Shaping a minibinder against a galactoside O-acetyltransferase-like protein

The target is a galactoside O-acetyltransferase-like protein from Bacteroidota, and the sequence used here may be one domain of it. The site is a largely helical, hydrophobic surface near its N-terminus, with a short loop and several positively charged side chains.

Target sequence: MNTYKLYLISFLLPLIPETRGFSLKRKLYAFAGVILGENVRICSSVKIRGHGIVQIGDNTWIGHNVQIISSSKVVIGKNVDIAPSVYIGTGTHKIDVNGDRAAGEGYSAEVLIDKGTWICTGALILPGTIIKEMCVVAAGAVTSTTFEAFSLIGGVPAKLIKSLKS

Starting binder, a helical design of 67 residues: SDEEDDDQLSEGTLELIIAMAELTKAIVRKAKAETGSAELFKVFSDILAFASGVADELRGILAKKRQ

Here is the predicted structure of the unmutated complex.
């Protein structure tokens, strides 16, 4: 993605009603370098930022006030539903208590949210999270690890609650 | 083309987006003329072309709504 182009579209997006103009919003984000599938619906209040890769698959819904910050790679599959106020980010720091700042050396770890997954309101999808297909991430969950397909995931830190397979 | 219902964007909304696109072009033209960076010159040129295309497309939609 190009950060100057992302900055430019940030002046246009607020003028488009939140849940309308989806084709125009796709054109704006594609110009900035977001890789978009067909029928992706992005609410106007969504913020996509960074110089990394963001790929969003077909028929995915990105809800109100979602933030996606990529300094490496965020891949969101097809038929994903991302509820309001979800954070998805690739960037963090090593803890360094021997220096002047606890936030030590910066690094990035990729995020994958695979097809069919539902990310509920206010979840925090932290660097290195891999959520395989057809999962449900409970509201307010804080993820940072790999979760197998067909999982109900929740809590802080997030853990497997149960398998959704019978 | 993609069926996003363009009737969901009012004439007032379309006019406002066009006006902002033209304002953005004016600002970016100035930044382009002042930059010594070949990378930024290229990016600003891309922005001007894109903003013009968006404004022209939306003007076309306005013209059809007013028929």
């Amino acid at each position: 993605m190009n950060t100057y182009k992302l900055y430019l579209i940030s002046f246009l997006l607020p003028l488009i009603p939140e849940t309308r103009g989806f084709s125009l919003k796709r054109k704006l984000y594609a110009f900035a370098g977001v890789i978009l599938g067909e029928n992706v619906r992005i609410c106007s209040s969504v913020k996509i930022r960074g110089h990394g890769i963001v790929q969003i698959g077909d028929n995915t819904w990105i809800g109100h006030n979602v933030q996606i910050i990529s300094s490496s790679k965020v891949v969101i599959g097809k038929n994903v539903d991302i509820a309001p106020s979800v954070y998805i980010g690739t960037g963090t720091h090593k803890i360094d208590v021997n220096g002047d700042r606890a936030a030590g050396e910066g690094y990035s770890a990729e995020v994958l949210i695979d097809k069919g997954t539902w990310i509920c309101t206010g979840a925090l999808i932290l660097p290195g999270t891999i959520i395989k297909e057809m999962c449900v991430v409970a509201a307010g969950a804080v993820t940072s690890t790999t979760f197998e397909a067909f999982s109900l995931i929740g809590g802080v830190p997030a853990k497997l609650i149960k398998s959704l397979k019978s | 083309s993609d069926e996003e219902d363009d009737d969901q964007l009012s004439e007032g909304t379309l006019e406002l987006i066009i006006a902002m696109a033209e304002l953005t072009k004016a600002i970016v033209r100035k930044a382009k003329a002042e930059t010594g960076s070949a990378e930024l010159f290229k990016v600003f040129s891309d922005i001007l072309a894109f903003a013009s295309g968006v404004a022209d497309e939306l003007r076309g939609i306005l013209a059809k709504k007013r028929q």

On the target, Tyr4, Lys5, Leu8, Phe11, Leu12 and Leu15 precede the loop that carries Pro17, Arg20 and Gly21, and the site continues in a helix from Phe22 to Phe31. All structures and binding outcomes here come from computation, and none has been measured. Each mutant is made from, and compared with, the reference: the best design so far, initially the starting binder.

What does L58F, in the binder's third helix, do to the design? The mutant scores below the reference and is dropped. Leu58 only grazes target Leu24, while phenylalanine rests against it, but binder Ile17 loses its contact with target Leu15. The larger ring may gain its place at the expense of packing elsewhere.

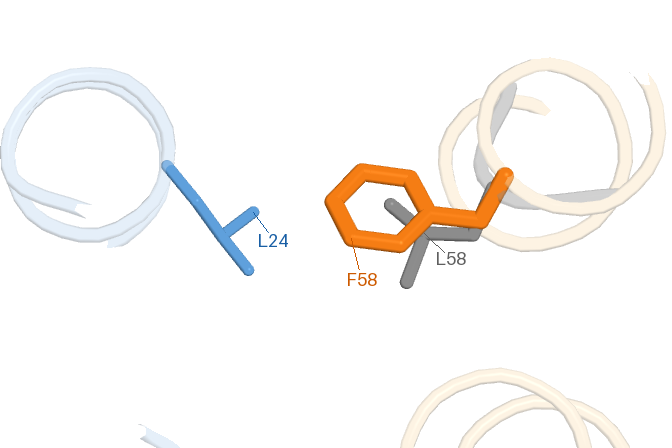
L58F beside target Leu24, with the old side chain gray, the new one orange and the target blue. Throughout, dashed lines are the polar contacts of just the one model drawn; the text counts only contacts that most of the models share.

How does D6L, in the first helix, fare? It scores above the reference and is carried forward. Asp6 has no lasting contact with the target, whereas leucine reaches target Leu24. Covering that nonpolar side chain plausibly outweighs the contact lost between binder Leu9 and target Gly21.

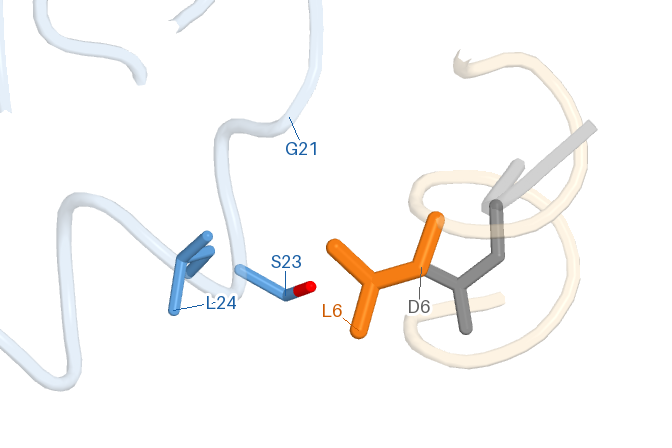
D6L with target Gly21, Ser23 and Leu24.

What happens with L16W in the second helix? This mutant scores below the reference, so Leu16 stays. Leucine lies against target Leu15, and tryptophan hardly meets it despite being larger. Its broad, rigid ring probably fits this spot poorly.

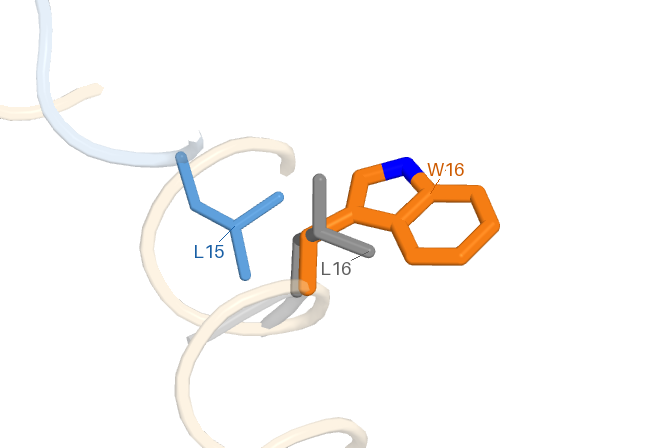
L16W with target Leu15.

Where does T24L, also in the second helix, leave the design? Scoring above the reference, it becomes the new one. Threonine only brushes target Leu8, but leucine settles against target Leu8, Phe11 and Leu12. A longer, wholly nonpolar side chain seems a better match for this greasy patch, and leucine also favors a helix. Elsewhere, binder Asp5 gains a contact with target Ser23.

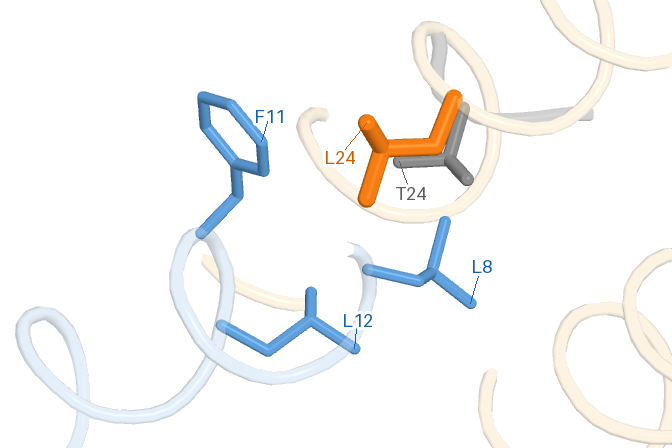
T24L with target Leu8, Phe11 and Leu12.

What is the effect of D5M in the first helix? It scores below the reference and is set aside. Asp5 sits against target Gly21 and Ser23, hydrogen bonding to the backbone of Phe22 and Ser23 and to the serine side chain. Methionine keeps only a faint touch on Ser23, so the loss of those hydrogen bonds is the likely cost.

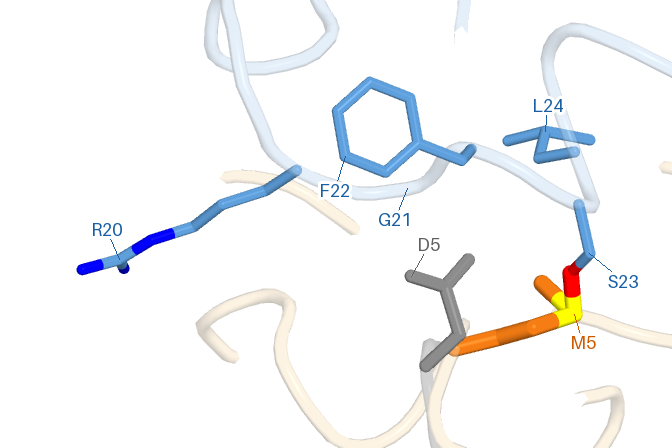
D5M with target Arg20, Gly21, Phe22, Ser23 and Leu24.

How does I47F, in the third helix, compare? The mutant scores above the reference, which now carries D6L+T24L+I47F. Both side chains contact target Leu8 and Phe31, though the ring may fill the space between them better. Binder Ile17 and Val54 also gain contacts with target Leu24, as does binder Glu39 with target Tyr4, while binder Met20 leaves target Phe11. The benefit may therefore come partly from a shift in how the binder sits.

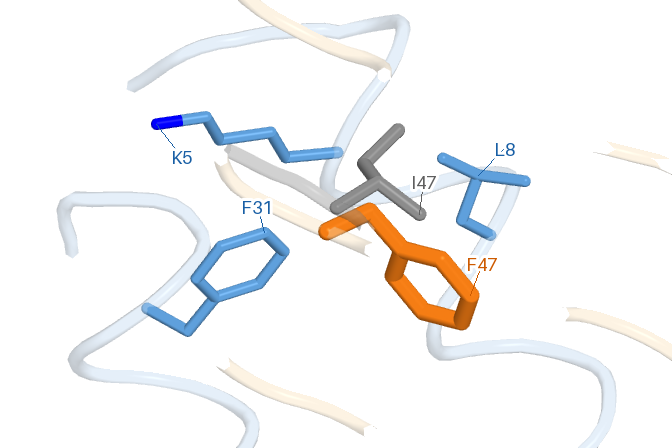
I47F with target Lys5, Leu8 and Phe31.

What comes of E39V in the third helix? It scores about level with the reference and is not kept. Glu39 leans on target Tyr4, which the shorter valine scarcely reaches. That contact apparently contributes little.

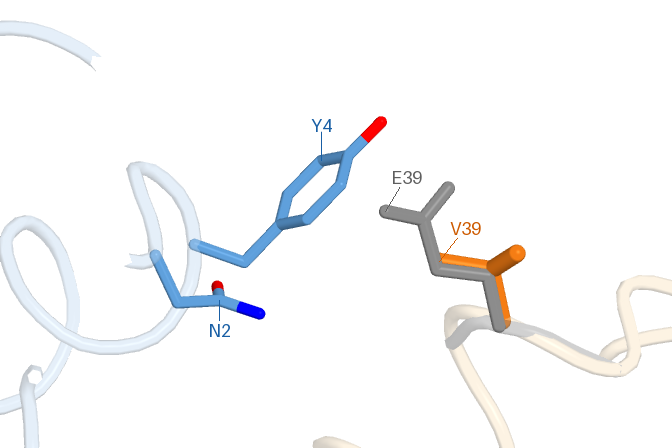
E39V with target Asn2 and Tyr4.

What about L9H, in the loop after the binder's first helix? The result scores below the reference, and Leu9 remains. Leucine rests on target Pro17, whereas histidine contacts target Arg20 instead. Binder Asp5 also loses its hydrogen bond to the side chain of target Ser23, and binder Ile17 parts from target Leu24. The nonpolar pairing of leucine and proline may help hold these neighboring contacts in place.

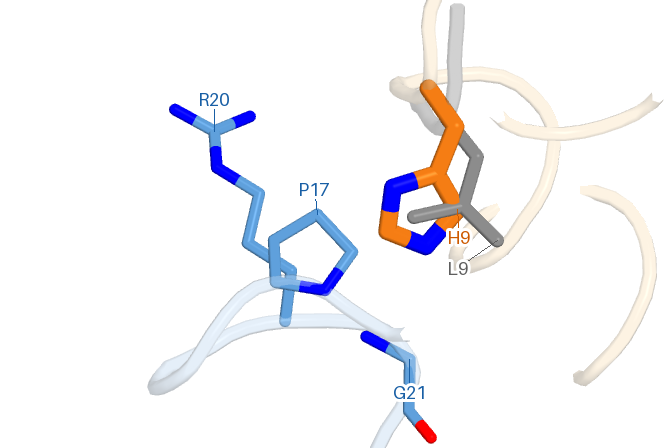
L9H with target Pro17, Arg20 and Gly21.

How does the design respond to D5E in the first helix? It scores much the same as the reference, so Asp5 stays. Glutamate contacts target Phe22 and Ser23 and keeps the hydrogen bond to the Ser23 backbone, though not aspartate's others. Set beside D5M, this suggests that a carboxylate able to bond to the backbone matters more than the exact bonding pattern.

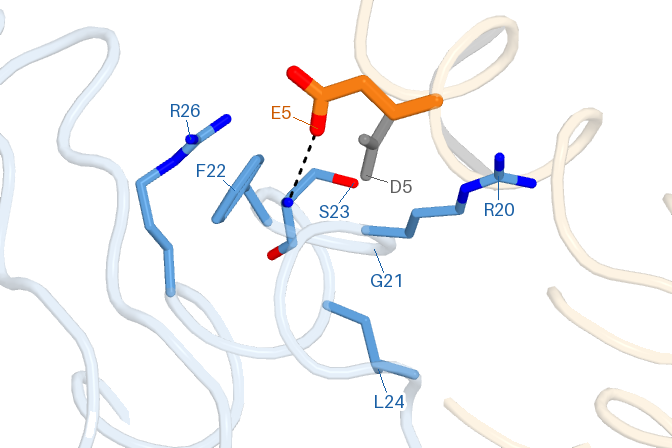
D5E with target Arg20, Gly21, Phe22, Ser23, Leu24 and Arg26.

What does M20R do in the second helix? The mutant scores on a par with the reference and is not adopted. Like methionine, arginine lies against target Leu12 and Leu15, and it adds a hydrogen bond to the backbone of target Phe11. Its nonpolar stem probably stands in for methionine, while the new bond may merely offset the cost of bringing a charge to a hydrophobic surface.

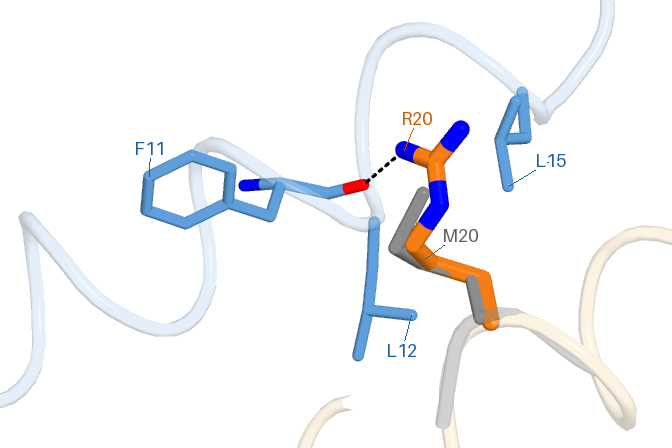
M20R with target Phe11, Leu12 and Leu15.

Where does E39M, in the third helix, land? It roughly ties with the reference, which is unchanged. Methionine contacts target Tyr4 just as glutamate does. With valine also tolerated, this position appears not to depend on its charge.

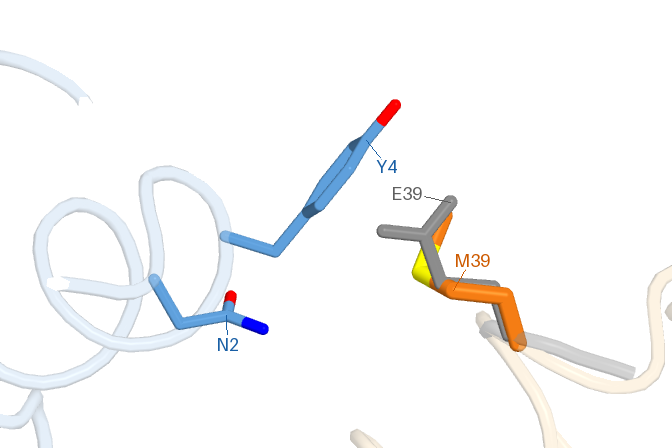
E39M with target Asn2 and Tyr4.

How does L16A, in the second helix, turn out? It scores about even with the reference, and Leu16 is retained. Alanine gives up most of leucine's contact with target Leu15, while binder Met20 regains target Phe11, perhaps in compensation. Since tryptophan also loosens the Leu15 contact, its poorer showing more likely reflects its bulk than that loss alone.

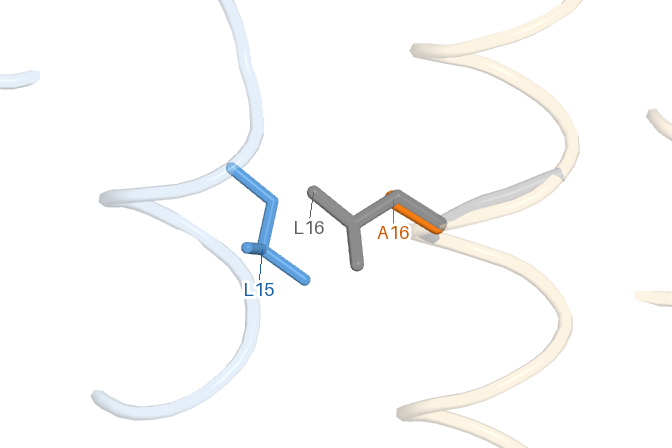
L16A with target Leu15.

What follows from L40V in the third helix? The mutant scores alongside the reference and is not carried forward. Valine preserves leucine's contact with target Tyr4, and binder Phe44 picks up target Leu8. A smaller hydrophobic side chain seems sufficient here.

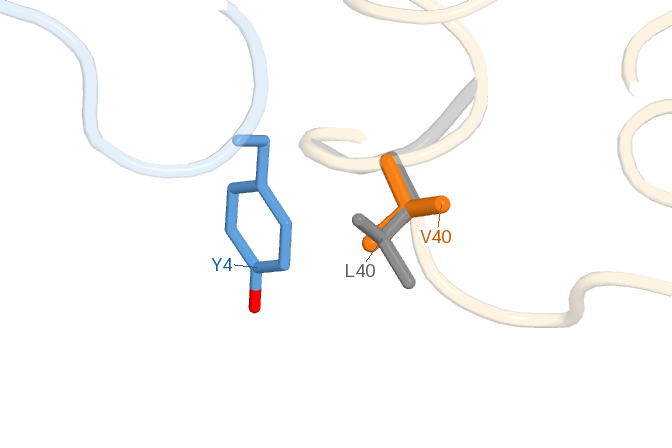
L40V with target Tyr4.

And D46E, in the same helix? It scores about the same as the reference, leaving Asp46 in place. Either acid contacts target Lys5 and Phe31 and forms a salt bridge with the lysine. The flexible lysine presumably accommodates glutamate's extra length.

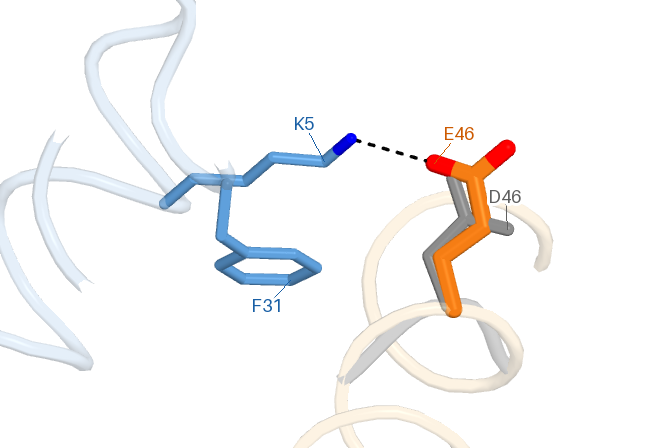
D46E with target Lys5 and Phe31.

What is the outcome of I17D in the second helix? This mutant scores below the reference and is discarded. Ile17 spans target Leu15 and Leu24, but aspartate meets only Leu15, and binder Leu16 loses its own contact with that residue. Placing a charge among leucines is probably costly, as they cannot replace the water it sheds.

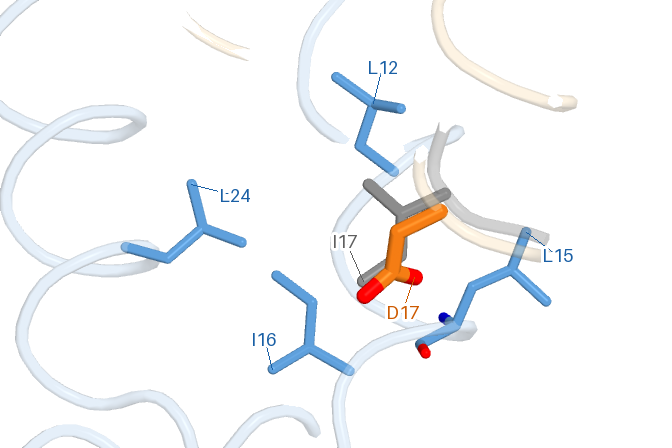
I17D with target Leu12, Leu15, Ile16 and Leu24.

How does I17V fare at that position? It scores level with the reference, so Ile17 stays. Valine also keeps target Leu15 and gives up target Leu24. Binder Val54 leaves target Leu24 too, while binder Leu9 gains target Arg20. Because valine loses the Leu24 contact without evident harm, aspartate's charge is a likelier problem than its shorter reach.

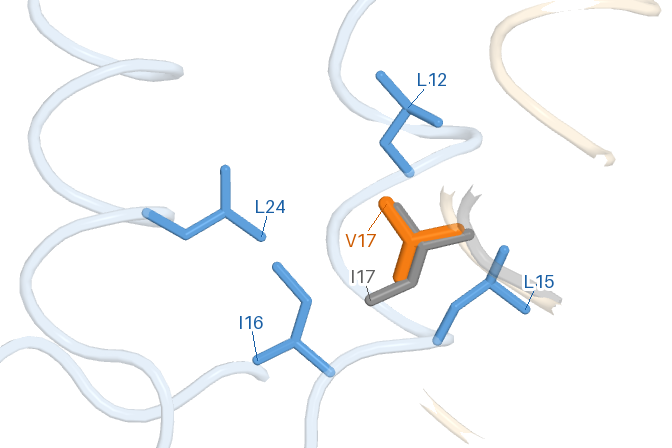
I17V with target Leu12, Leu15, Ile16 and Leu24.

The best design overall is D6L+T24L+I47F. It scores far above the starting binder, and its interface is predicted with confidence.

Final sequence: SDEEDLDQLSEGTLELIIAMAELLKAIVRKAKAETGSAELFKVFSDFLAFASGVADELRGILAKKRQ

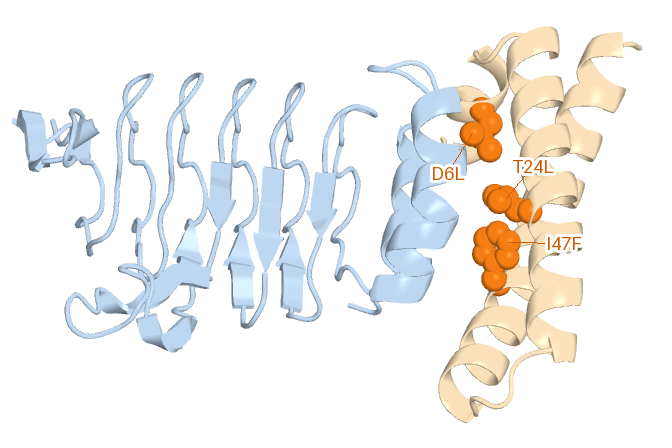
The whole final complex, with the target pale blue, the binder pale orange and the side chains changed by D6L+T24L+I47F as orange spheres.

Against this target, the predictions favor a well-filled hydrophobic center. Binder position 24 does better with leucine than threonine, facing target Phe11 and Leu12, and position 47 with phenylalanine than isoleucine, facing target Leu8 and Phe31. Position 17 suits isoleucine or valine against target Leu15, and position 9 suits leucine against target Pro17. Leucine is also favored over aspartate at position 6, although its contact with target Leu24 does not persist in the final model. Binder Val43, Phe50 and Val54 extend the nonpolar face, but no mutant tests them.

Around that center, the predictions favor an acid at binder position 5 that can hydrogen bond to the backbone of target Ser23. Either acid serves at position 46 opposite target Lys5, and the untested binder Asp2 and Glu57 form modelled salt bridges with target Arg26 and Lys27, respectively. Binder positions 20, 39 and 40 tolerate the replacements tried, and position 16 tolerates alanine. The changes to avoid, by these predictions, are tryptophan at 16, phenylalanine at 58, aspartate at 17, histidine at 9 and methionine in place of the acid at 5.